# Mutating a minibinder against an OsmC family peroxiredoxin

The target was an OsmC family peroxiredoxin: MRKVGITTAKVHVELDYYLKGSVKQGTVENKVTEVRSDFTVESKDSDADVLEIIKIAKQGCFAENLVKNAVPLKSSCLLNGKEIDVT

The starting design was a 93-residue minibinder: NLLPAIAQLAADTLIRLNRDAKDGRAATAVTVTVTIEKLESDDDDTRRYRITTDIELKFRDASSETQTEFLPAMDKVAIKAAIAAMVEPYLNN

Structure prediction before any mutation:
Amino acid sequence: MRKVGITTAKVHVELDYYLKGSVKQGTVENKVTEVRSDFTVESKDSDADVLEIIKIAKQGCFAENLVKNAVPLKSSCLLNGKEIDVT
Amino acid sequence: NLLPAIAQLAADTLIRLNRDAKDGRAATAVTVTVTIEKLESDDDDTRRYRITTDIELKFRDASSETQTEFLPAMDKVAIKAAIAAMVEPYLNN
């Protein structure tokens, strides 16, 4: 792993979503529509070296990759030790 | 889906940048701000929101060889706060 000096790092993340329907009637639909991230980095090292580290950090970020890629969800529920189907 | 994404993205990125820093060993300050904004909607049946997480890290001068590693415990507090903010609209609606 390449070592690069950083003096300041800032991350700004926005997540937009919507809700439709009625919680009372159990008809709620929700969806994340966009995620935006802004990074600000200060360093004494060269721009090329710092940029490479930022790219590697973003490539290894599980949260960013989950947002960018569809992943199948498998889900289960145990109620008092018994497997139940929740809908 | 909302609960892990924004806090995980910010925390993972900052932890990774801090770990790879060679001039500093530990963060000397962490500031985390989480906000939720209600956005305009064209449809009365649809409510739109924006969750914003701002994380700022400052690092010590590399000349301090006795400094401890960076502060991952502070990232847990930020993640917990972000999750609480994501859940709040569901509790009020």
């Amino acid at each position: 792993m390449r070592k690069v000096g950083i003096t300041t790092a800032k991350v700004h993340v926005e997540l937009d979503y919507y809700l439709k329907g009625s919680v009372k009637q159990g008809t709620v639909e929700n969806k994340v529509t966009e995620v935006r991230s802004d990074f600000t980095v200060e360093s004494k090292d060269s721009d090329a070296d710092v940029l490479e580290i930022i790219k590697i950090a973003k490539q290894g970020c599980f949260a960013e990759n989950l947002v960018k890629n569809a992943v199948p969800l498998k889900s289960s529920c145990l109620l008092n030790g018994k497997e139940i189907d929740v809908t | 889906n909302l609960l892990p994404a924004i806090a995980q993205l910010a925390a993972d990125t900052l932890i990774r940048l801090n770990r790879d820093a060679k001039d500093g060993r530990a963060a000397t300050a962490v500031t985390v701000t989480v906000t939720i904004e209600k956005l305009e909607s064209d449809d009365d049946d649809t409510r739109r929101y924006r969750i914003t997480t701002d994380i700022e890290l400052k690092f010590r001068d590399a000349s301090s060889e006795t400094q401890t590693e960076f502060l991952p415990a502070m990232d847990k507090v930020a993640i917990k706060a972000a999750i609480a903010a994501m859940v709040e609209p569901y509790l009020n609606n």

All structures and binding outcomes here were predicted by computation, and none came from an experiment.

The site offered a strand edge and a neighbouring, largely hydrophobic surface. Binder strand 2 paired with the edge through backbone hydrogen bonds to alternate target residues from T7 to L19. Binder helix 1 lay against target V11, V13, L15 and F39 and the mostly helical stretch from I54 to E64. Each step modified the baseline, meaning the best design so far. Residues belong to the binder unless marked as the target's.

Step 1. L2V, A10Y, A21L and D23E were tried together. L2 had rested on target Y17 and V32, A10 had grazed target V11 and V13, A21 had grazed target V4, and D23 had no lasting partner. The predicted call was little change in binding, so the starting design remained the baseline. The pose shifted, and Y10 reached target F39, K58 and C61 and hydrogen-bonded to target E64, while V2 lost its contacts. Gains and losses may have cancelled.

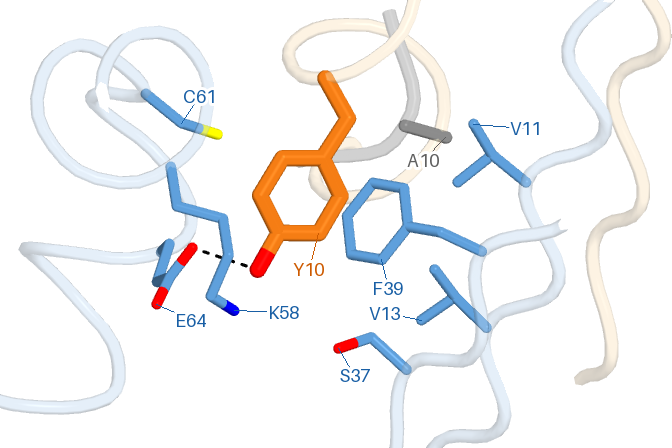
A10Y among target V11, V13, F39, K58, C61 and E64, with the old side chain gray, the new one orange and target residues blue. Only one of the repeated predictions is pictured each time, with dashes for its possible hydrogen bonds; the text follows the consensus of the predictions, so the two can differ.

Step 2. Next came I6F, Y49N, T53A and E56M. I6 had touched target V13 and L15, Y49 target Y17 and L19, T53 the backbone of target V13, and E56 target K10. Under these mutations, modelled binding was about the same, and none was kept. F6 lost target V13, while N49 lost target L19 but added a hydrogen bond to target Y17. The backbone pairing at 49 and 53 survived, which may explain the tolerance.

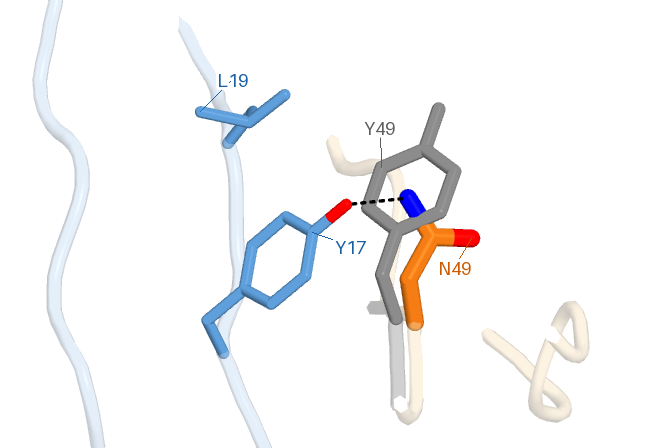
Y49N beside target Y17 and L19.

Step 3. A10G, D20E and Y49S replaced an alanine near target V11 and V13, an aspartate backbone-bonded to target V4, and the tyrosine on target Y17 and L19. In silico, the set raised affinity, and it became the baseline. E20 now lay against target I53, S49 retained target Y17, and G10 still made only glancing contact. Nearby, T13 gained target K58 and L14 gained target F39. Helix 1 may have settled more snugly, but no single mutation could be credited.

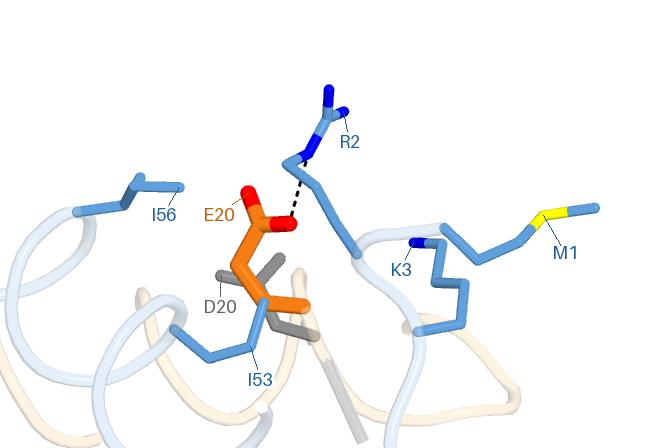
D20E with target M1, R2, K3, I53 and I56.

Step 4. L57E changed a residue whose backbone paired with target A9. The prediction was far weaker binding, and the mutation was dropped. The binder could no longer be placed reliably, leaving no contacts to interpret. Side chains alternate sides along a strand, so L57 probably shared a hydrophobic face with I55 and F59, where burying a charge would be costly.

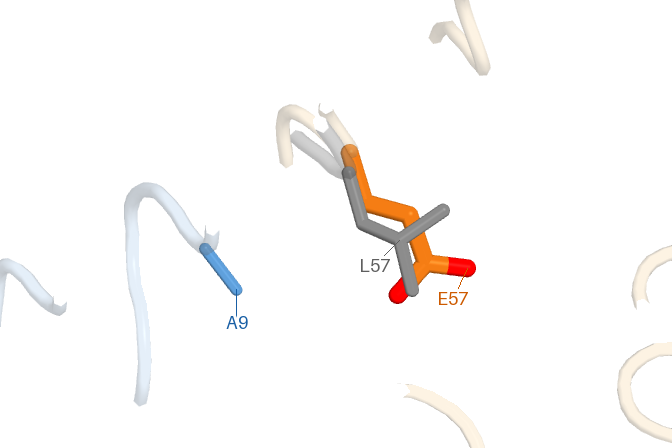
L57E with target A9.

Step 5. T46Q altered a strand 2 residue lying against target Y18 and K20. Under this mutation, predicted binding was essentially unaffected, and the baseline stood. Q46 held target Y18 but lost K20, suggesting that the latter contact mattered little.

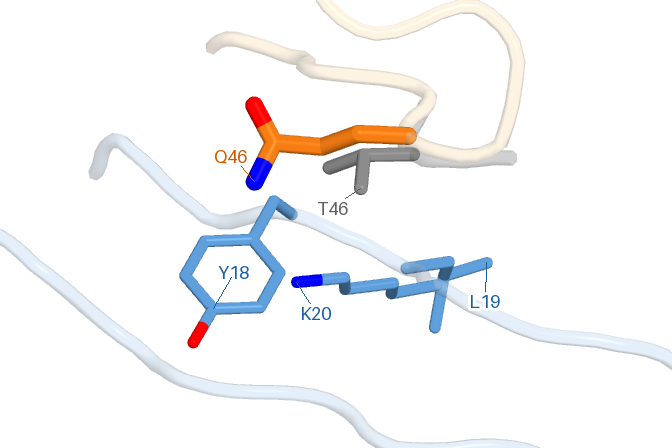
T46Q near target Y18, L19 and K20.

Step 6. T46Y put an aromatic ring in place of the same threonine beside target Y18 and K20. Computed affinity hardly moved, so T46 stayed. Y46 touched both target residues, and its extra bulk apparently found nothing more to grip.

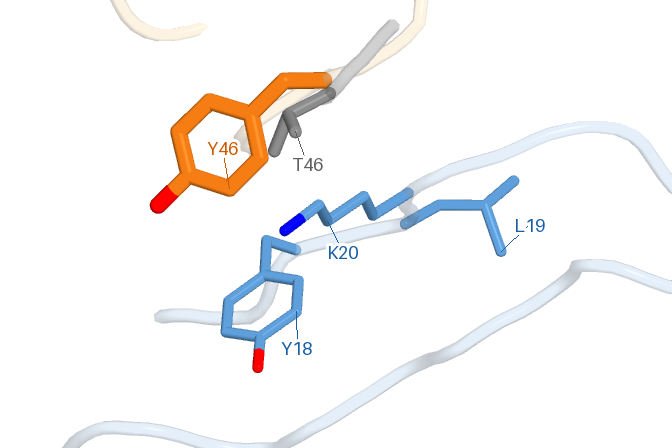
T46Y near target Y18, L19 and K20.

Step 7. R19K exchanged positive residues in helix 1, where R19 had made a backbone hydrogen bond to target K3. The predicted call was no real change, and the baseline was retained. K19 only brushed target K3, so that bond was probably dispensable.

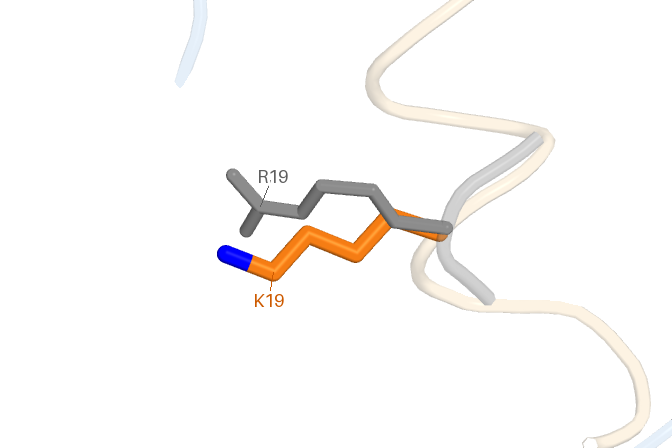
R19K, with no target residue near enough to draw.

Step 8. D75E lengthened an acidic side chain in helix 2 that had no consistent target contact. Under D75E, modelled binding was better, and the mutation was carried forward. In a shifted pose, E75 formed a salt bridge with target K58, hydrogen-bonded to target S37 and lay against target F39, C61 and E64. The extra methylene plausibly brought the carboxylate within reach of its partners, outweighing the nearby negative charge of target E64. The rearrangement may also have contributed: L71 gained target A57 and R50 gained a salt bridge to target E14, while helix 1 lost contacts.

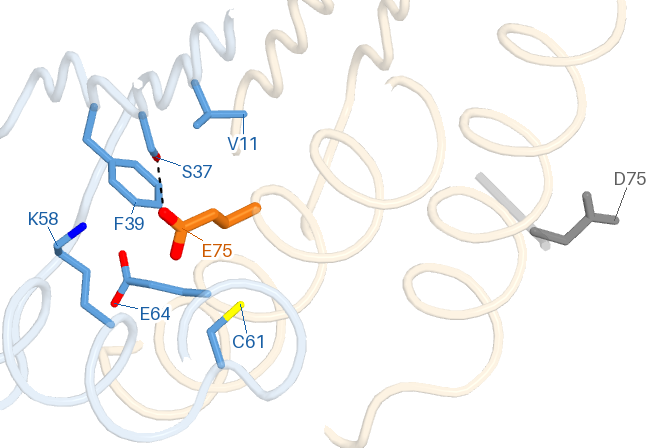
D75E with target V11, S37, F39, K58, C61 and E64, the old binder overlaid on the new pose.

Step 9. R50A removed a strand 2 side chain that formed salt bridges with target E14 and D16, close to the positive target R36. In silico, affinity fell, and R50 was kept. A50 merely skimmed target L15 and D16. Pairing with the acids was probably worth more than relief from the like charge.

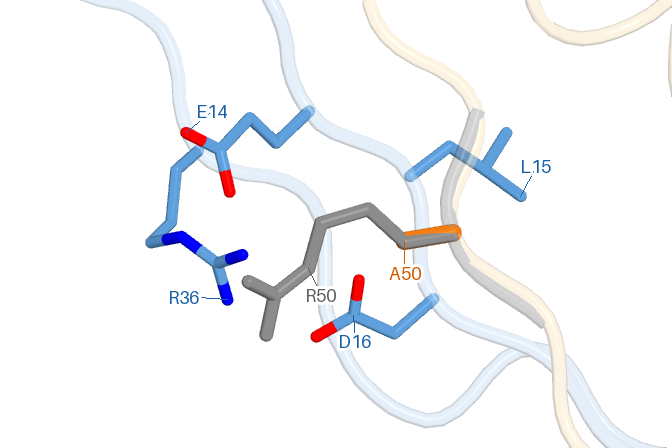
R50A with target E14, L15, D16 and R36.

Step 10. D54G, R60Q and E75R were examined together. D54 had hydrogen-bonded to target H12, R60 had no regular partner, and E75 had engaged target S37 and K58. The prediction was reduced binding, so the baseline held. G54 lost target H12, and R75 formed a salt bridge with target E64 but lost the bond to target S37 and sat near the positive target K58. Either change could have hurt, as could glycine's flexibility within a strand.

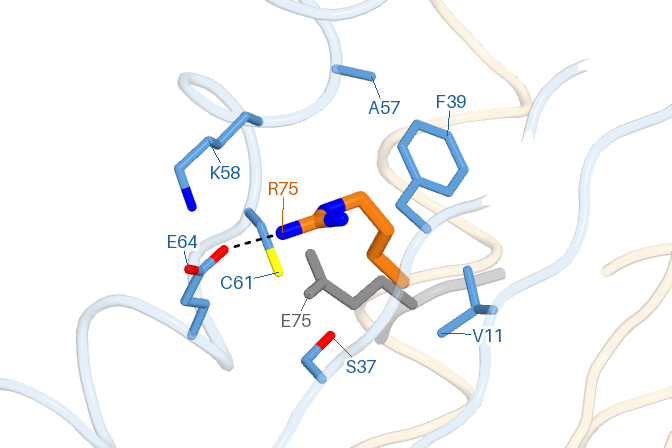
E75R among target S37, F39, K58, C61 and E64.

Step 11. I51V shortened a residue that paired with the backbone of target L15 and leaned on target Y17. Under I51V, predicted binding was about equal, and the mutation was not adopted. V51 kept the pairing but lost target Y17, suggesting that this hydrophobic contact contributed little.

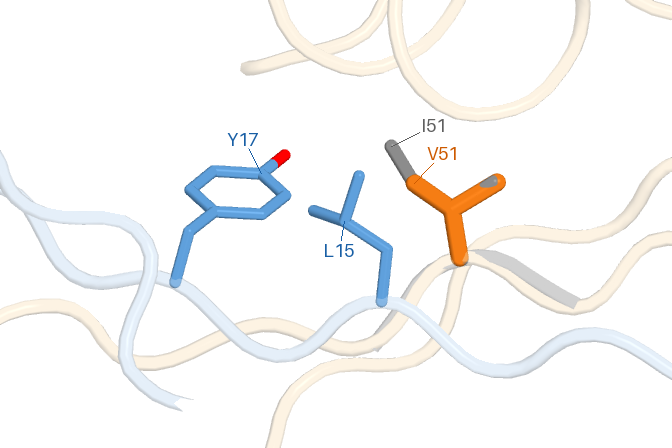
I51V beside target L15 and Y17.

Step 12. L71T placed a smaller, polar residue in helix 2, where leucine had nestled against target F39, I54 and A57. Computed affinity dropped sharply, and L71 stayed. T71 made no persistent contact, the pose shifted, and P72 and M74 lost target A57 and A9, respectively. Leucine probably anchored the helix in a hydrophobic patch that threonine could not fill.

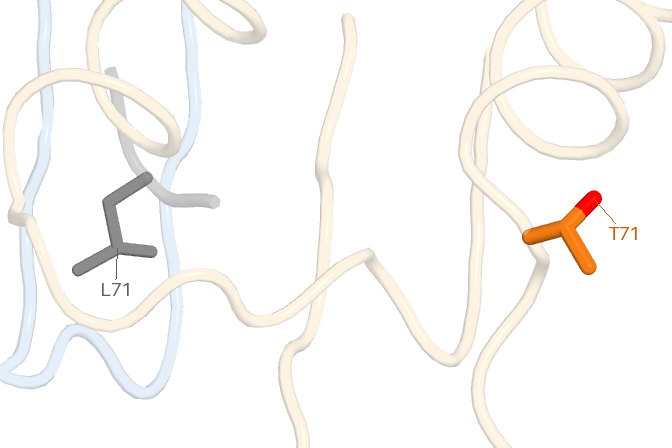
L71T, with the old binder overlaid on the new pose and no target residue near enough to draw.

Step 13. P72N replaced a helix 2 proline that touched target A57 and C61. The predicted call was enhanced binding, making this the baseline. N72 hydrogen-bonded to the backbone of target A57 and G60. Although L71 lost target A57, residues 62 to 64 gained contacts with target M1, V4 and I53. The amide likely helped by donating hydrogen bonds, which proline cannot do, and removing proline may also have steadied the helix.

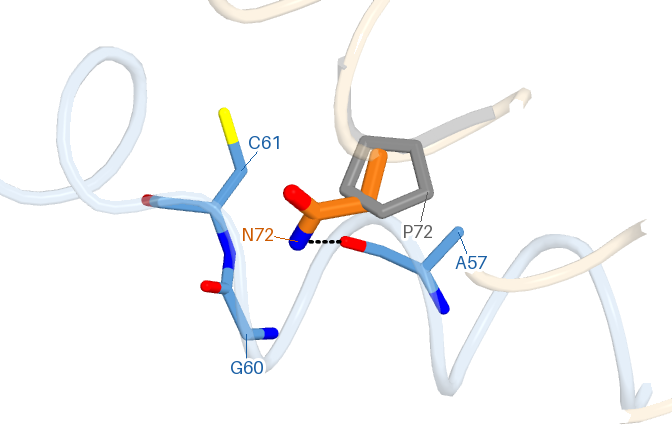
P72N with target A57, G60 and C61.

Step 14. T53V, T68I and M74I came together. T53 had paired with target V13, T68 had touched target I56 and A57, and M74 had covered target A9, K10, V11 and F39. Under this set, modelled binding was much the same, leaving the baseline in place. V53 kept the pairing, I68 added target I53, and I74 lost target K10. These modest packing changes may have balanced out or mattered little.

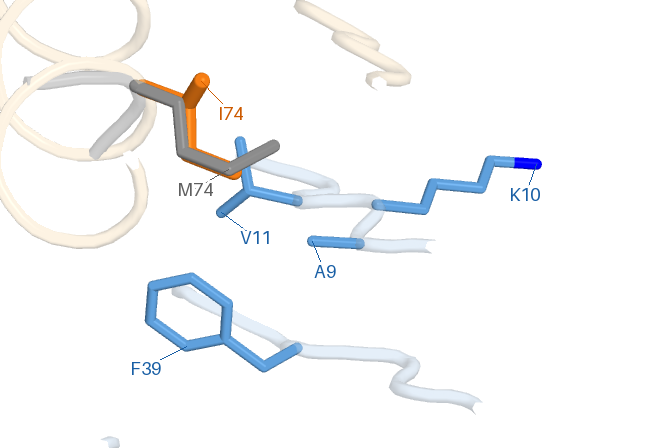
M74I with target A9, K10, V11 and F39.

Step 15. M74I was tried again, now with I51R, Q67H and K76N. M74 and I51 had the contacts described above, Q67 had hydrogen-bonded to the backbone of target V4 and I6, and K76 had touched target A63. In silico, affinity rose, and all four entered the baseline. R51 added a hydrogen bond to target Y17, and N76 bonded to the backbone of target A63 while touching target C61. H67 lost the bond to target I6 but reached target I53, and I74 again lost target K10. The new polar bonds may have helped, though no mutation was tested alone.

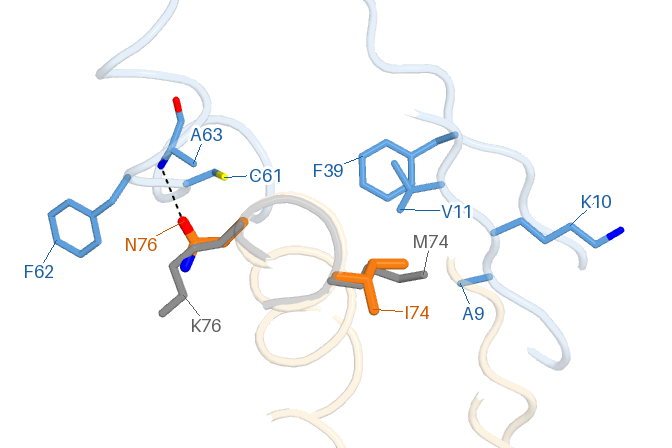
M74I and K76N with target A9, V11, F39, C61 and A63.

Step 16. E56D, A62I, L71F and A82P were combined. E56 had touched target T8 and K10, A62 had paired with target V4, L71 had sat against target A9, F39 and I54, and A82 had touched target L15. The prediction was greatly reduced binding, and the set was discarded. D56 lost target T8, while I62 and P82 kept their partners. F71 reached target I6, V41 and I53 but lost I54, and neighbouring I74 lost target A9 and F39. The ring may have crowded the patch, or proline may have disrupted helix 2, but the causes could not be separated.

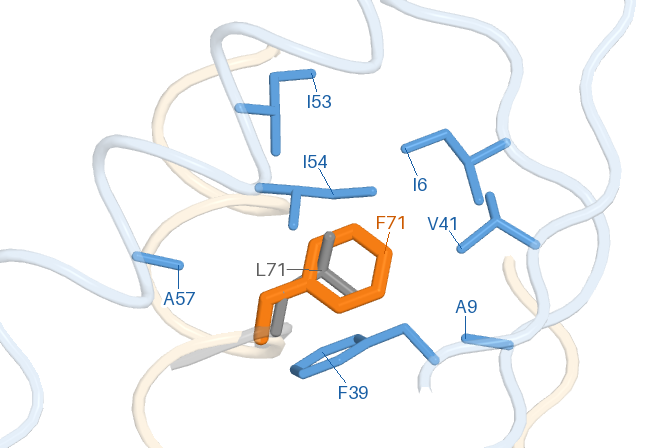
L71F among target I6, A9, F39, V41, I53 and I54.

The best design came from step 15 and was predicted to bind far better than the starting design. It carried A10G, D20E, Y49S, I51R, Q67H, P72N, M74I, D75E and K76N.

Its sequence was: NLLPAIAQLGADTLIRLNREAKDGRAATAVTVTVTIEKLESDDDDTRRSRRTTDIELKFRDASSETHTEFLNAIENVAIKAAIAAMVEPYLNN

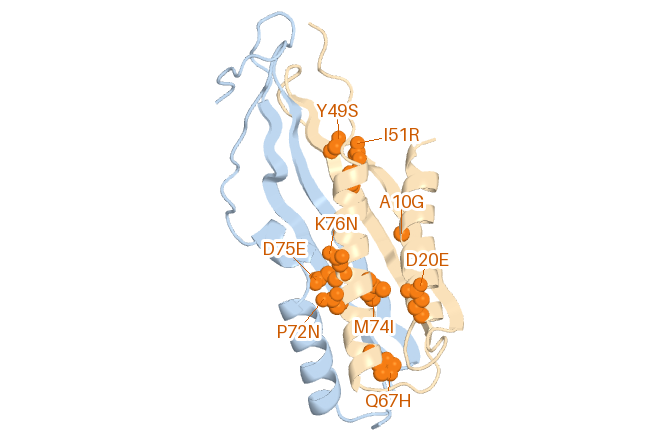
The final complex, with the target pale blue, the binder pale orange and side chains that differ from the start as orange spheres.

The predictions favored a binder that paired a strand along target T7 to G21 and laid a helix on the adjoining surface, a role that passed from helix 1 to helix 2. On the strand, they favored a positive side chain at 50 facing target E14 and D16, and leucine over an acid at 57. Positions 46, 49, 51 and 53 tolerated the replacements tried.

On the helix, they favored leucine at 71 against target F39 and I54, a glutamate at 75 long enough to reach target S37 and K58, and an amide at 72 bonding to the target backbone. R51, H67, I74 and N76 were supported only as a group. The clearest things to avoid were a negative charge at 57, a small polar residue at 71 and loss of the arginine at 50. Charge reversal at 75, glycine at 54, an aromatic ring at 71 and proline at 82 were also suspect, although each was tried only alongside other mutations.